Biochemist: The target is apolipoprotein D from Pomacea canaliculata: MPSAPDSIASRCQKSTPDCAPQGSEDHQMPADLKRRHNNYLGDWYEIFVFPNTFEAGKCIRARYSLKDNGRIRVFNRQIENGVEKQAIGEAFISDPSKPAQLSVRFTESSPYAPYWVVDTDYKTYSLIYSCQSILGLARFEFAWILSRNMTLRASIADGLKGKLTAFGVDVRHFVQTDQSGCPP

The starting minibinder is: MEELIKIVLAIKEVLKDEDFDIFINRSRSSKDKRYITLYVDTSDGRTLRVKVEYNLNTGDIKLDIEEI

The predicted pose of the binder on its target:
């Protein structure tokens, strides 16, 4: 089973001002990376998350699909204050030698944010880490545990948190996403 | 992302610190405003609770800073 990037800890240590992936935009994506993208596509439900400003609701989920240009369409949905909110973005692999380190944005005027797939089995879970440096002044850490289902076995979630702890990430920031009473 | 940039700049103007680690504790939105609670670790070792009121229409920011 493919695993997450080898050097997540080196890029996201607290003393590092630059959280962005190294070596972006050099090459076209190889055909074998397209196959891995296809296995990752589809629906993912958020199970645990570091608090953030764009996912404050419940029933948070993502759908990833392949675009004609080889990039990934990101379709995020949530319910906030009883209202469904949607965001459509785009993700891509900026360095083909690091296929688990994607870049994501939701508007053309926004900087890209890292989306590092730390671990996934494609069919059950995904662990994502994102370390964002703003203006070289502030470091923000984000993390997600996603599942193909609205639930995830606690032993699996605990194991994923342990992987982040091994990289020096404070997993006490995780809060559980409310997936109860969600529309289909 | 534009919000986070504006928030970081507002914090820098008040604190004058060279760099920060910022943890978003909570975020809530109304139609016109976003209310964010942050914990900010400064380079000199302080931890601050920063309550942000962000005007979604104008981009104006109000900060309430408490050392904890």
């Amino acid at each position: 089973m493919p695993s997450a990037p080898d050097s997540i800890a080196s890029r996201c240590q607290k003393s590092t001002p630059d959280c962005a992936p190294q070596g972006s935009e050099d090459h076209q994506m190889p055909a074998d990376l397209k196959r891995r993208h296809n296995n990752y596509l589809g629906d993912w439900y958020e199970i645990f998350v570091f608090p953030n400003t764009f996912e404050a609701g419940k029933c948070i989920r993502a759908r990833y699909s392949l675009k004609d240009n080889g990039r990934i369409r990101v379709f995020n949905r949530q319910i906030e204050n009883g209202v469904e909110k949607q965001a459509i973005g785009e993700a891509f692999i900026s360095d083909p030698s690091k296929p688990a380190q994607l870049s994501v944005r939701f508007t053309e005027s926004s900087p890209y944010a890292p989306y590092w797939v730390v671990d996934t089995d494609y069919k059950t879970y995904s662990l994502i880490y994102s370390c964002q440096s703003i203006l070289g002044l502030a470091r923000f850490e984000f993390a997600w545990i996603l599942s193909r289902n609205m639930t995830l076995r606690a032993s699996i979630a605990d194991g994923l948190k342990g992987k982040l702890t091994a990289f020096g990430v404070d997993v006490r920031h995780f809060v559980q996403t409310d997936q109860s009473g969600c529309p289909p | 992302m534009e919000e986070l940039i504006k928030i970081v700049l507002a914090i820098k103007e008040v604190l004058k610190d060279e760099d920060f680690d910022i943890f978003i504790n909570r975020s809530r939105s109304s139609k016109d405003k976003r209310y964010i609670t942050l914990y900010v670790d400064t380079s000199d070792g302080r931890t601050l609770r920063v309550k942000v009121e962000y005007n979604l229409n104008t981009g104006d920011i109000k900060l309430d800073i408490e050392e904890i």

Structural biologist: Every structure and outcome here is a model's prediction, not a laboratory measurement.

Biochemist: Binder Lys12, in the helix, and Asp19, in a loop, both rest on target Leu137. What do Lys12Tyr and Asp19Ile do?

Structural biologist: Predicted affinity is higher, so both carry forward. Tyr12 keeps that contact, while Ile19 only grazes it. Uncharged neighbors may suit the hydrophobic leucine better.

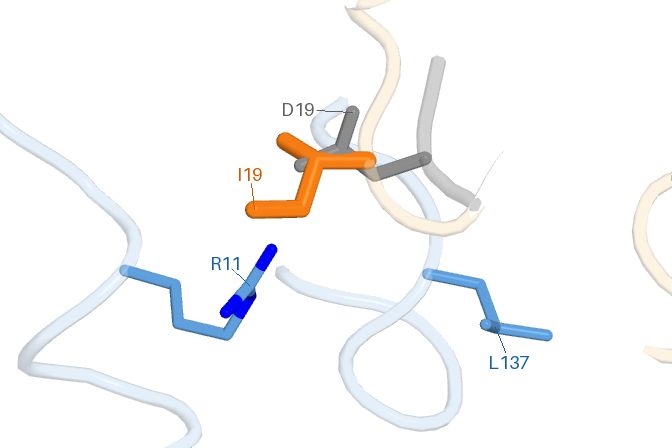
Asp19Ile is shown with the old side chain gray, the new one orange, and target Arg11 and Leu137 blue. Each close-up shows one of several predicted models, with close polar atoms joined by dashes; some don't hold up in repeat predictions, and the text doesn't count them.

Biochemist: And Met1Thr, Glu18Ile and Phe23Thr? Binder Met1 touches target Pro111, loop residue Glu18 skims target Leu137, and first-strand Phe23 meets target Pro51 and His173.

Structural biologist: Computed binding goes down against the best design so far. Thr1 keeps its partner, Ile18 has no steady one, and Thr23 retains only target His173. The binder shifts, perhaps because the smaller threonines brace it less.

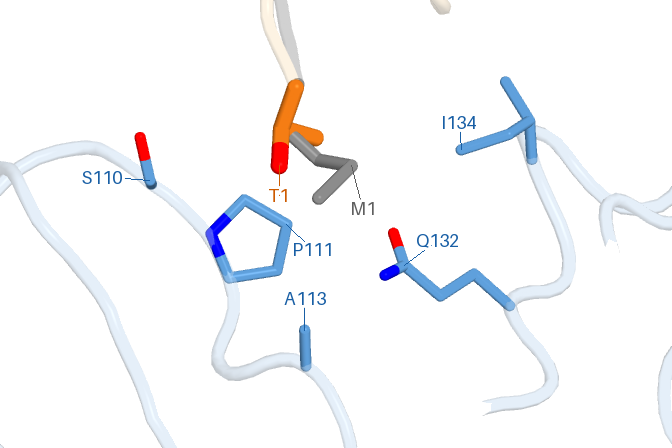
Met1Thr appears with target Pro111, Gln132 and Ile134.

Biochemist: What about Glu3Pro and Ile36Tyr? Helical Glu3 brushes target Thr53, and second-strand Ile36 leans on it.

Structural biologist: Predicted affinity is about the same, so neither stays. Both new residues contact that threonine, with Tyr36 hydrogen-bonding to its backbone, but packing lost elsewhere may offset this.

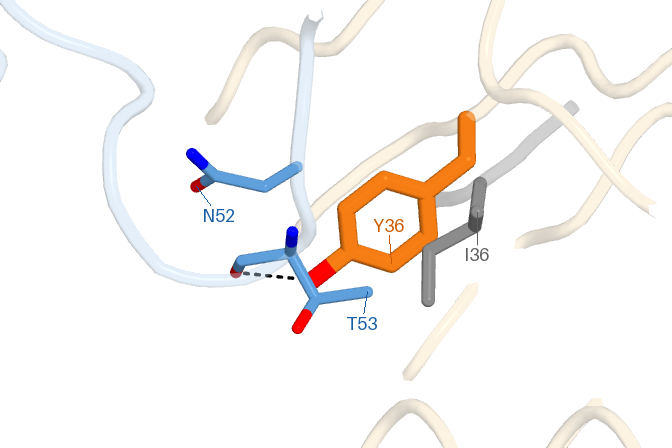
Ile36Tyr appears with target Asn52 and Thr53.

Biochemist: Suppose Glu18Ile, near target Leu137, accompanies Ser27Tyr, where the first strand meets target Thr53?

Structural biologist: That mutant is far inferior by the score. It has no reliable placement, so contacts cannot explain why.

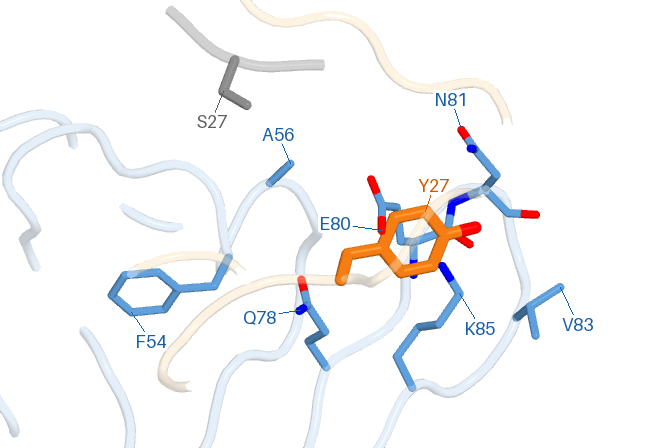
Ser27Tyr is overlaid on the earlier design's pose, with target Phe54, Ala56 and Glu80.

Biochemist: How about Ser27Ala with Phe20Leu? First-strand Phe20 lies against target Leu137 and Ala138 and shares backbone hydrogen bonds with target Leu137 and Arg139.

Structural biologist: The pair is expected to reduce affinity. Ala27 still meets target Thr53, while Leu20 merely skims target Lys14. Either replacement could be responsible.

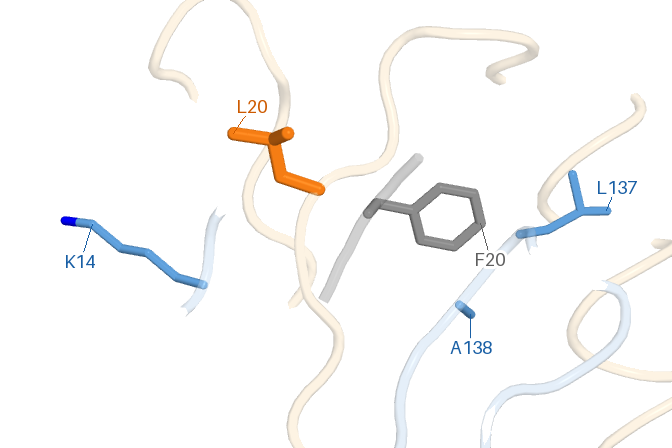
Phe20Leu appears with target Lys14, Leu137 and Ala138.

Biochemist: And Phe20Leu with Arg34Lys and Thr47Glu? Second-strand Arg34 hydrogen-bonds to target Thr53's backbone, and third-strand Thr47 has no steady contact.

Structural biologist: Computed binding goes up sharply, and all three carry forward. Lys34 keeps the bond and adds packing, Leu20 meets target Pro5, and Glu47 stays uninvolved. Binder Leu4 gains target Ile134 and Phe142, and binder Tyr12 bonds to target Leu137's backbone, although binder Ile22 loses its backbone bond. A better-seated helix may explain the gain, but no single replacement can take credit.

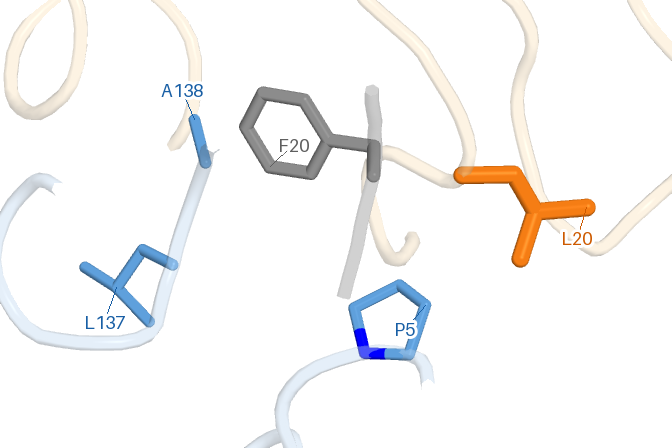
Phe20Leu appears with target Pro5, Leu137 and Ala138.

Biochemist: Along the first strand, Ile22 touches target Phe140, Asn25 grazes target Pro51, and Ser27 now bonds to target Asn52's backbone. What follows from Ile22Asn, Asn25Tyr and Ser27Met?

Structural biologist: Predicted affinity is much lower. Asn22 adds a bond to target Arg139's backbone, Tyr25 remains marginal, and Met27 trades its bond for packing against target Thr53 and Ala56. Placing a polar amide against target Phe140 may be costly, as may losing serine's hydroxyl.

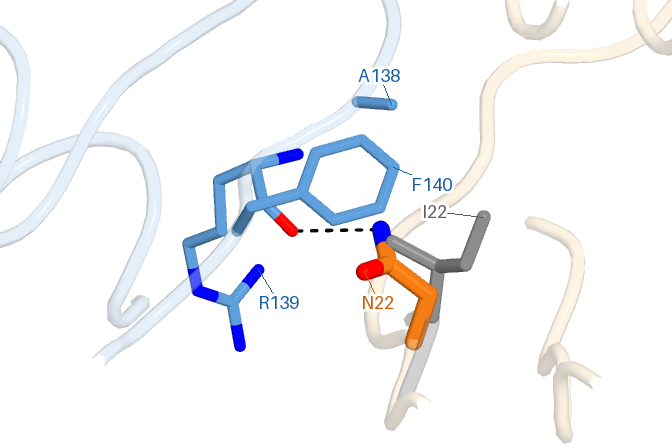
Ile22Asn appears with target Ala138, Arg139 and Phe140.

Biochemist: What of Leu4Tyr and Phe23Tyr? Helical Leu4 sits among target Ile134, Phe140 and Phe142, and Phe23 still spans target Pro51 and His173.

Structural biologist: By the score, this is inferior. Tyr4 adds target Thr53 and Phe54, while Tyr23 keeps only target His173. Binder Ile24 loses target Phe140 and Phe142, possibly crowded out by the larger Tyr4.

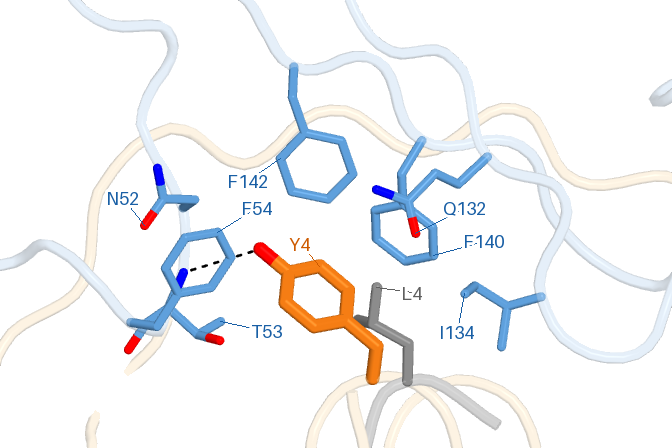
Leu4Tyr appears with target Thr53, Phe54, Ile134, Phe140 and Phe142.

Biochemist: And Glu3His, Tyr12Arg and Ile36Val? Glu3 and Ile36 adjoin target Thr53, while Tyr12 holds target Leu137.

Structural biologist: Computed binding goes down steeply. His3 has no steady partner, Val36 keeps its contact, and Arg12 scarcely reaches the leucine. A flexible, charged chain probably substitutes poorly for the ring, though its effect isn't isolated.

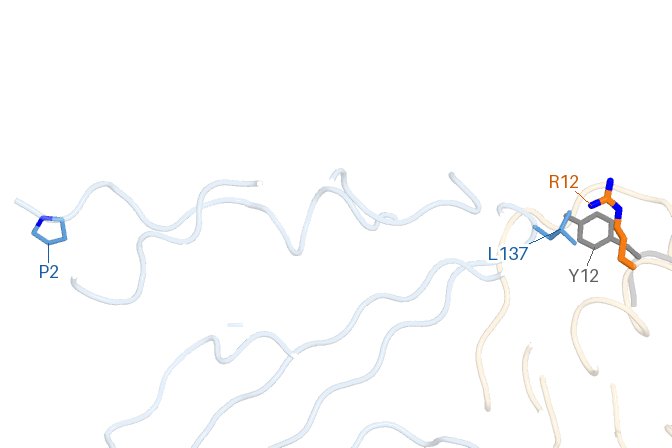
Tyr12Arg appears with target Pro2 and Leu137.

Biochemist: Binder Met1 now touches target Pro111 and Gln132, helical Glu2 brushes target Ser109, and Ile22 meets target Phe140. How do Met1Ser, Glu2Phe and Ile22Leu fare?

Structural biologist: They are expected to reduce affinity greatly. No dependable binding arrangement emerges, leaving the cause unclear.

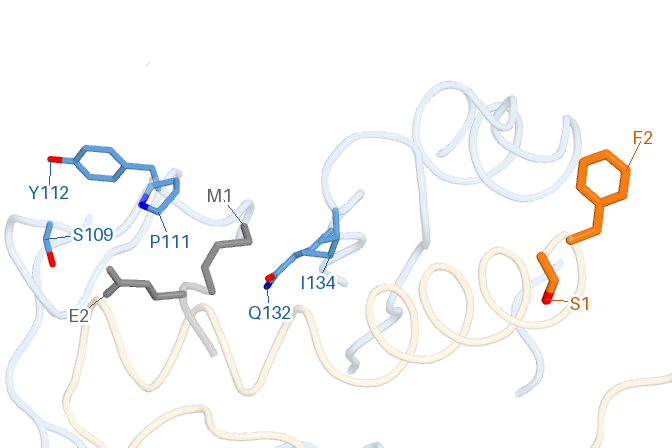
Met1Ser and Glu2Phe are overlaid on the earlier design's pose, with target Ser109, Pro111 and Gln132.

Biochemist: What about Asn25Glu, at the edge of target Pro51, with Lys34Leu, where lysine bonds to target Thr53?

Structural biologist: Computed binding hardly moves, and neither is kept. Glu25 stays peripheral, and Leu34 retains the packing without the bond. That bond may be dispensable, or offset by a new one from binder Ser29 to target Lys85.

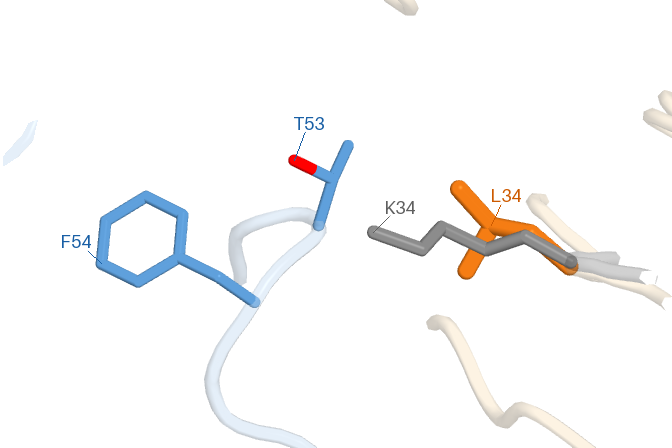
Lys34Leu appears with target Thr53 and Phe54.

Biochemist: And Ile22Val, Phe23Leu and Arg26Lys? This strand covers target Phe140, Pro51 and His173, with Arg26 just grazing the proline.

Structural biologist: Predicted affinity is lower. Val22 keeps its packing and regains the backbone bond to target Arg139, Leu23 holds only target His173, and Lys26 stays marginal. Smaller side chains may seat the binder differently, since its Tyr12 and Ser27 lose their hydrogen bonds.

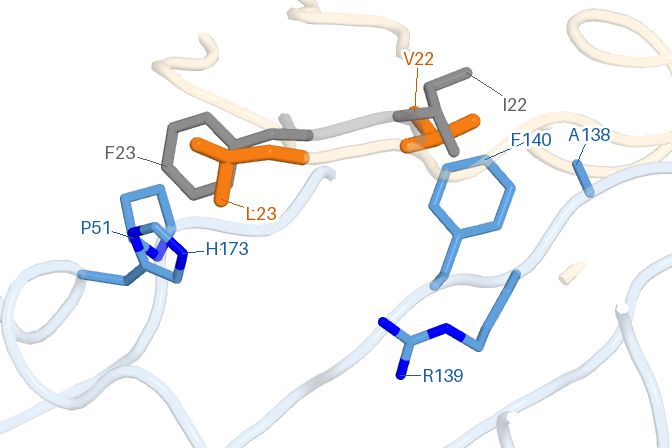
Ile22Val and Phe23Leu appear with target Pro51, Arg139, Phe140 and His173.

Biochemist: Helical Leu9 rests on target Leu135. What if Leu9Trp joins Phe23Leu and Lys34Leu?

Structural biologist: The mutant is far inferior by the score. Trp9 adds target Leu137, but Leu23 misses target Pro51 and Leu34 lacks lysine's bond. Binder Met1, Leu4 and Tyr12 also lose interactions, suggesting that the bulky tryptophan disturbs the helix's fit.

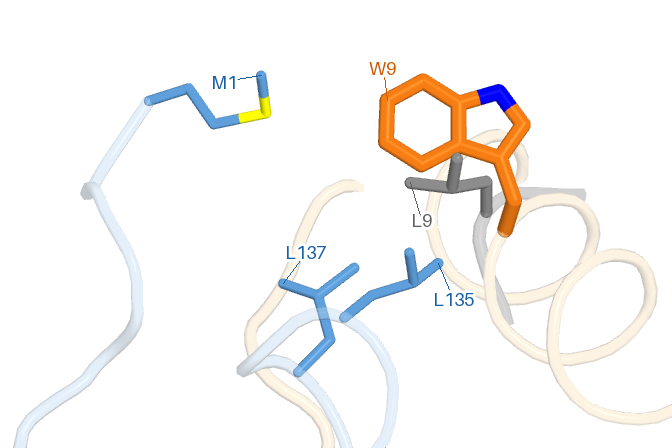
Leu9Trp appears with target Met1, Leu135 and Leu137.

Biochemist: First-strand Asp21 lightly touches target Arg139. How does Asp21Ser do with Phe23Tyr?

Structural biologist: Predicted affinity is far lower. Ser21 has no steady contact, Tyr23 meets only target His173, and binder Leu4 and Ile5 leave target Ile134. Losing a negative charge near the arginine may contribute.

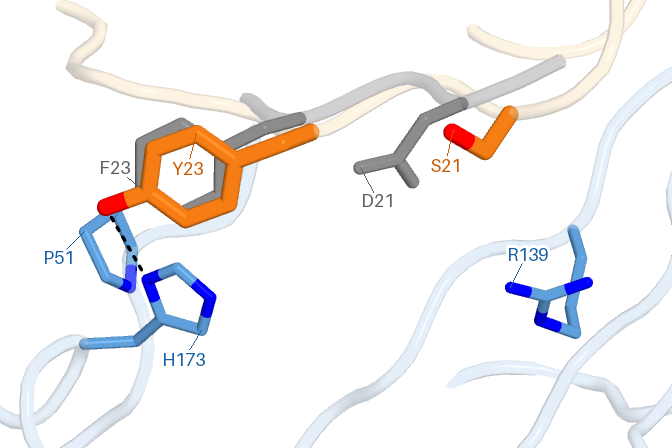
Phe23Tyr and Asp21Ser appear with target Pro51, Arg139 and His173.

Biochemist: And Phe23Tyr with Asn25Glu and Arg26Lys, all replacing strand residues that touch or skim target Pro51?

Structural biologist: Together they are expected to enhance affinity, and all are kept. Tyr23 again contacts only target His173, while Glu25 and Lys26 remain peripheral. Binder Met1 gains target Ala113, and binder Glu3 hydrogen-bonds to target Thr53, so the benefit may be indirect. Tyr23 also occurs in inferior mutants, so its context seems to matter.

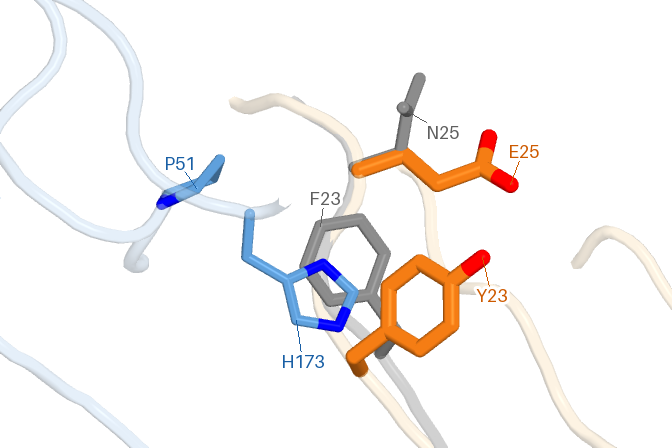
Phe23Tyr and Asn25Glu appear with target Pro51 and His173.

Biochemist: Which design is best overall?

Structural biologist: That last mutant, carrying Lys12Tyr, Asp19Ile, Phe20Leu, Phe23Tyr, Asn25Glu, Arg26Lys, Arg34Lys and Thr47Glu. Its interface is confidently modelled, and its predicted affinity is far higher than the starting design's. Its sequence is: MEELIKIVLAIYEVLKDEILDIYIEKSRSSKDKKYITLYVDTSDGRELRVKVEYNLNTGDIKLDIEEI

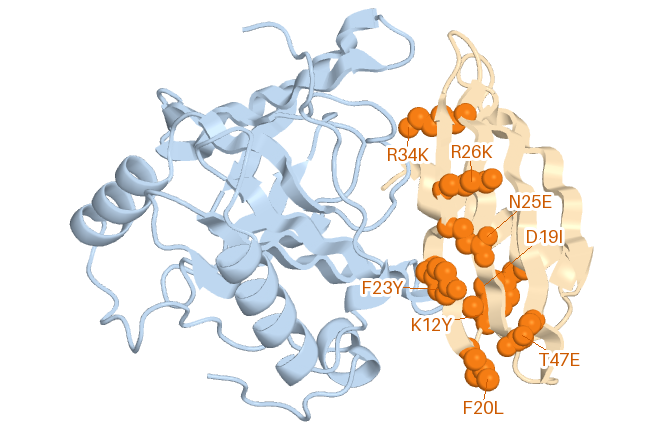
The whole final complex shows the target pale blue, the binder pale orange, and side chains differing from the start as orange spheres.

Biochemist: So what does this target want from a binder?

Structural biologist: The predictions favor a hydrophobic helix face, with binder Leu4, Ile5, Val8 and Leu9 covering target Ile134, Leu135, Leu137, Phe140 and Phe142. Flanking it, binder Met1 meets target Pro111, and binder Tyr12 offers target Leu137 both a ring and a hydrogen bond. On the binder's strands, they favor isoleucines at 22 and 24 against target Phe140, an aromatic at 23 against target His173, a small polar Ser27 by target Asn52, packing from 34 and 36 on target Thr53, and possibly an acid at 21.

Because replacements come in groups, the cautions are inferences: avoid bulky rings at binder positions 4, 9 and 27, positive charge at 12, polarity at 22, and smaller side chains at 1 and 23.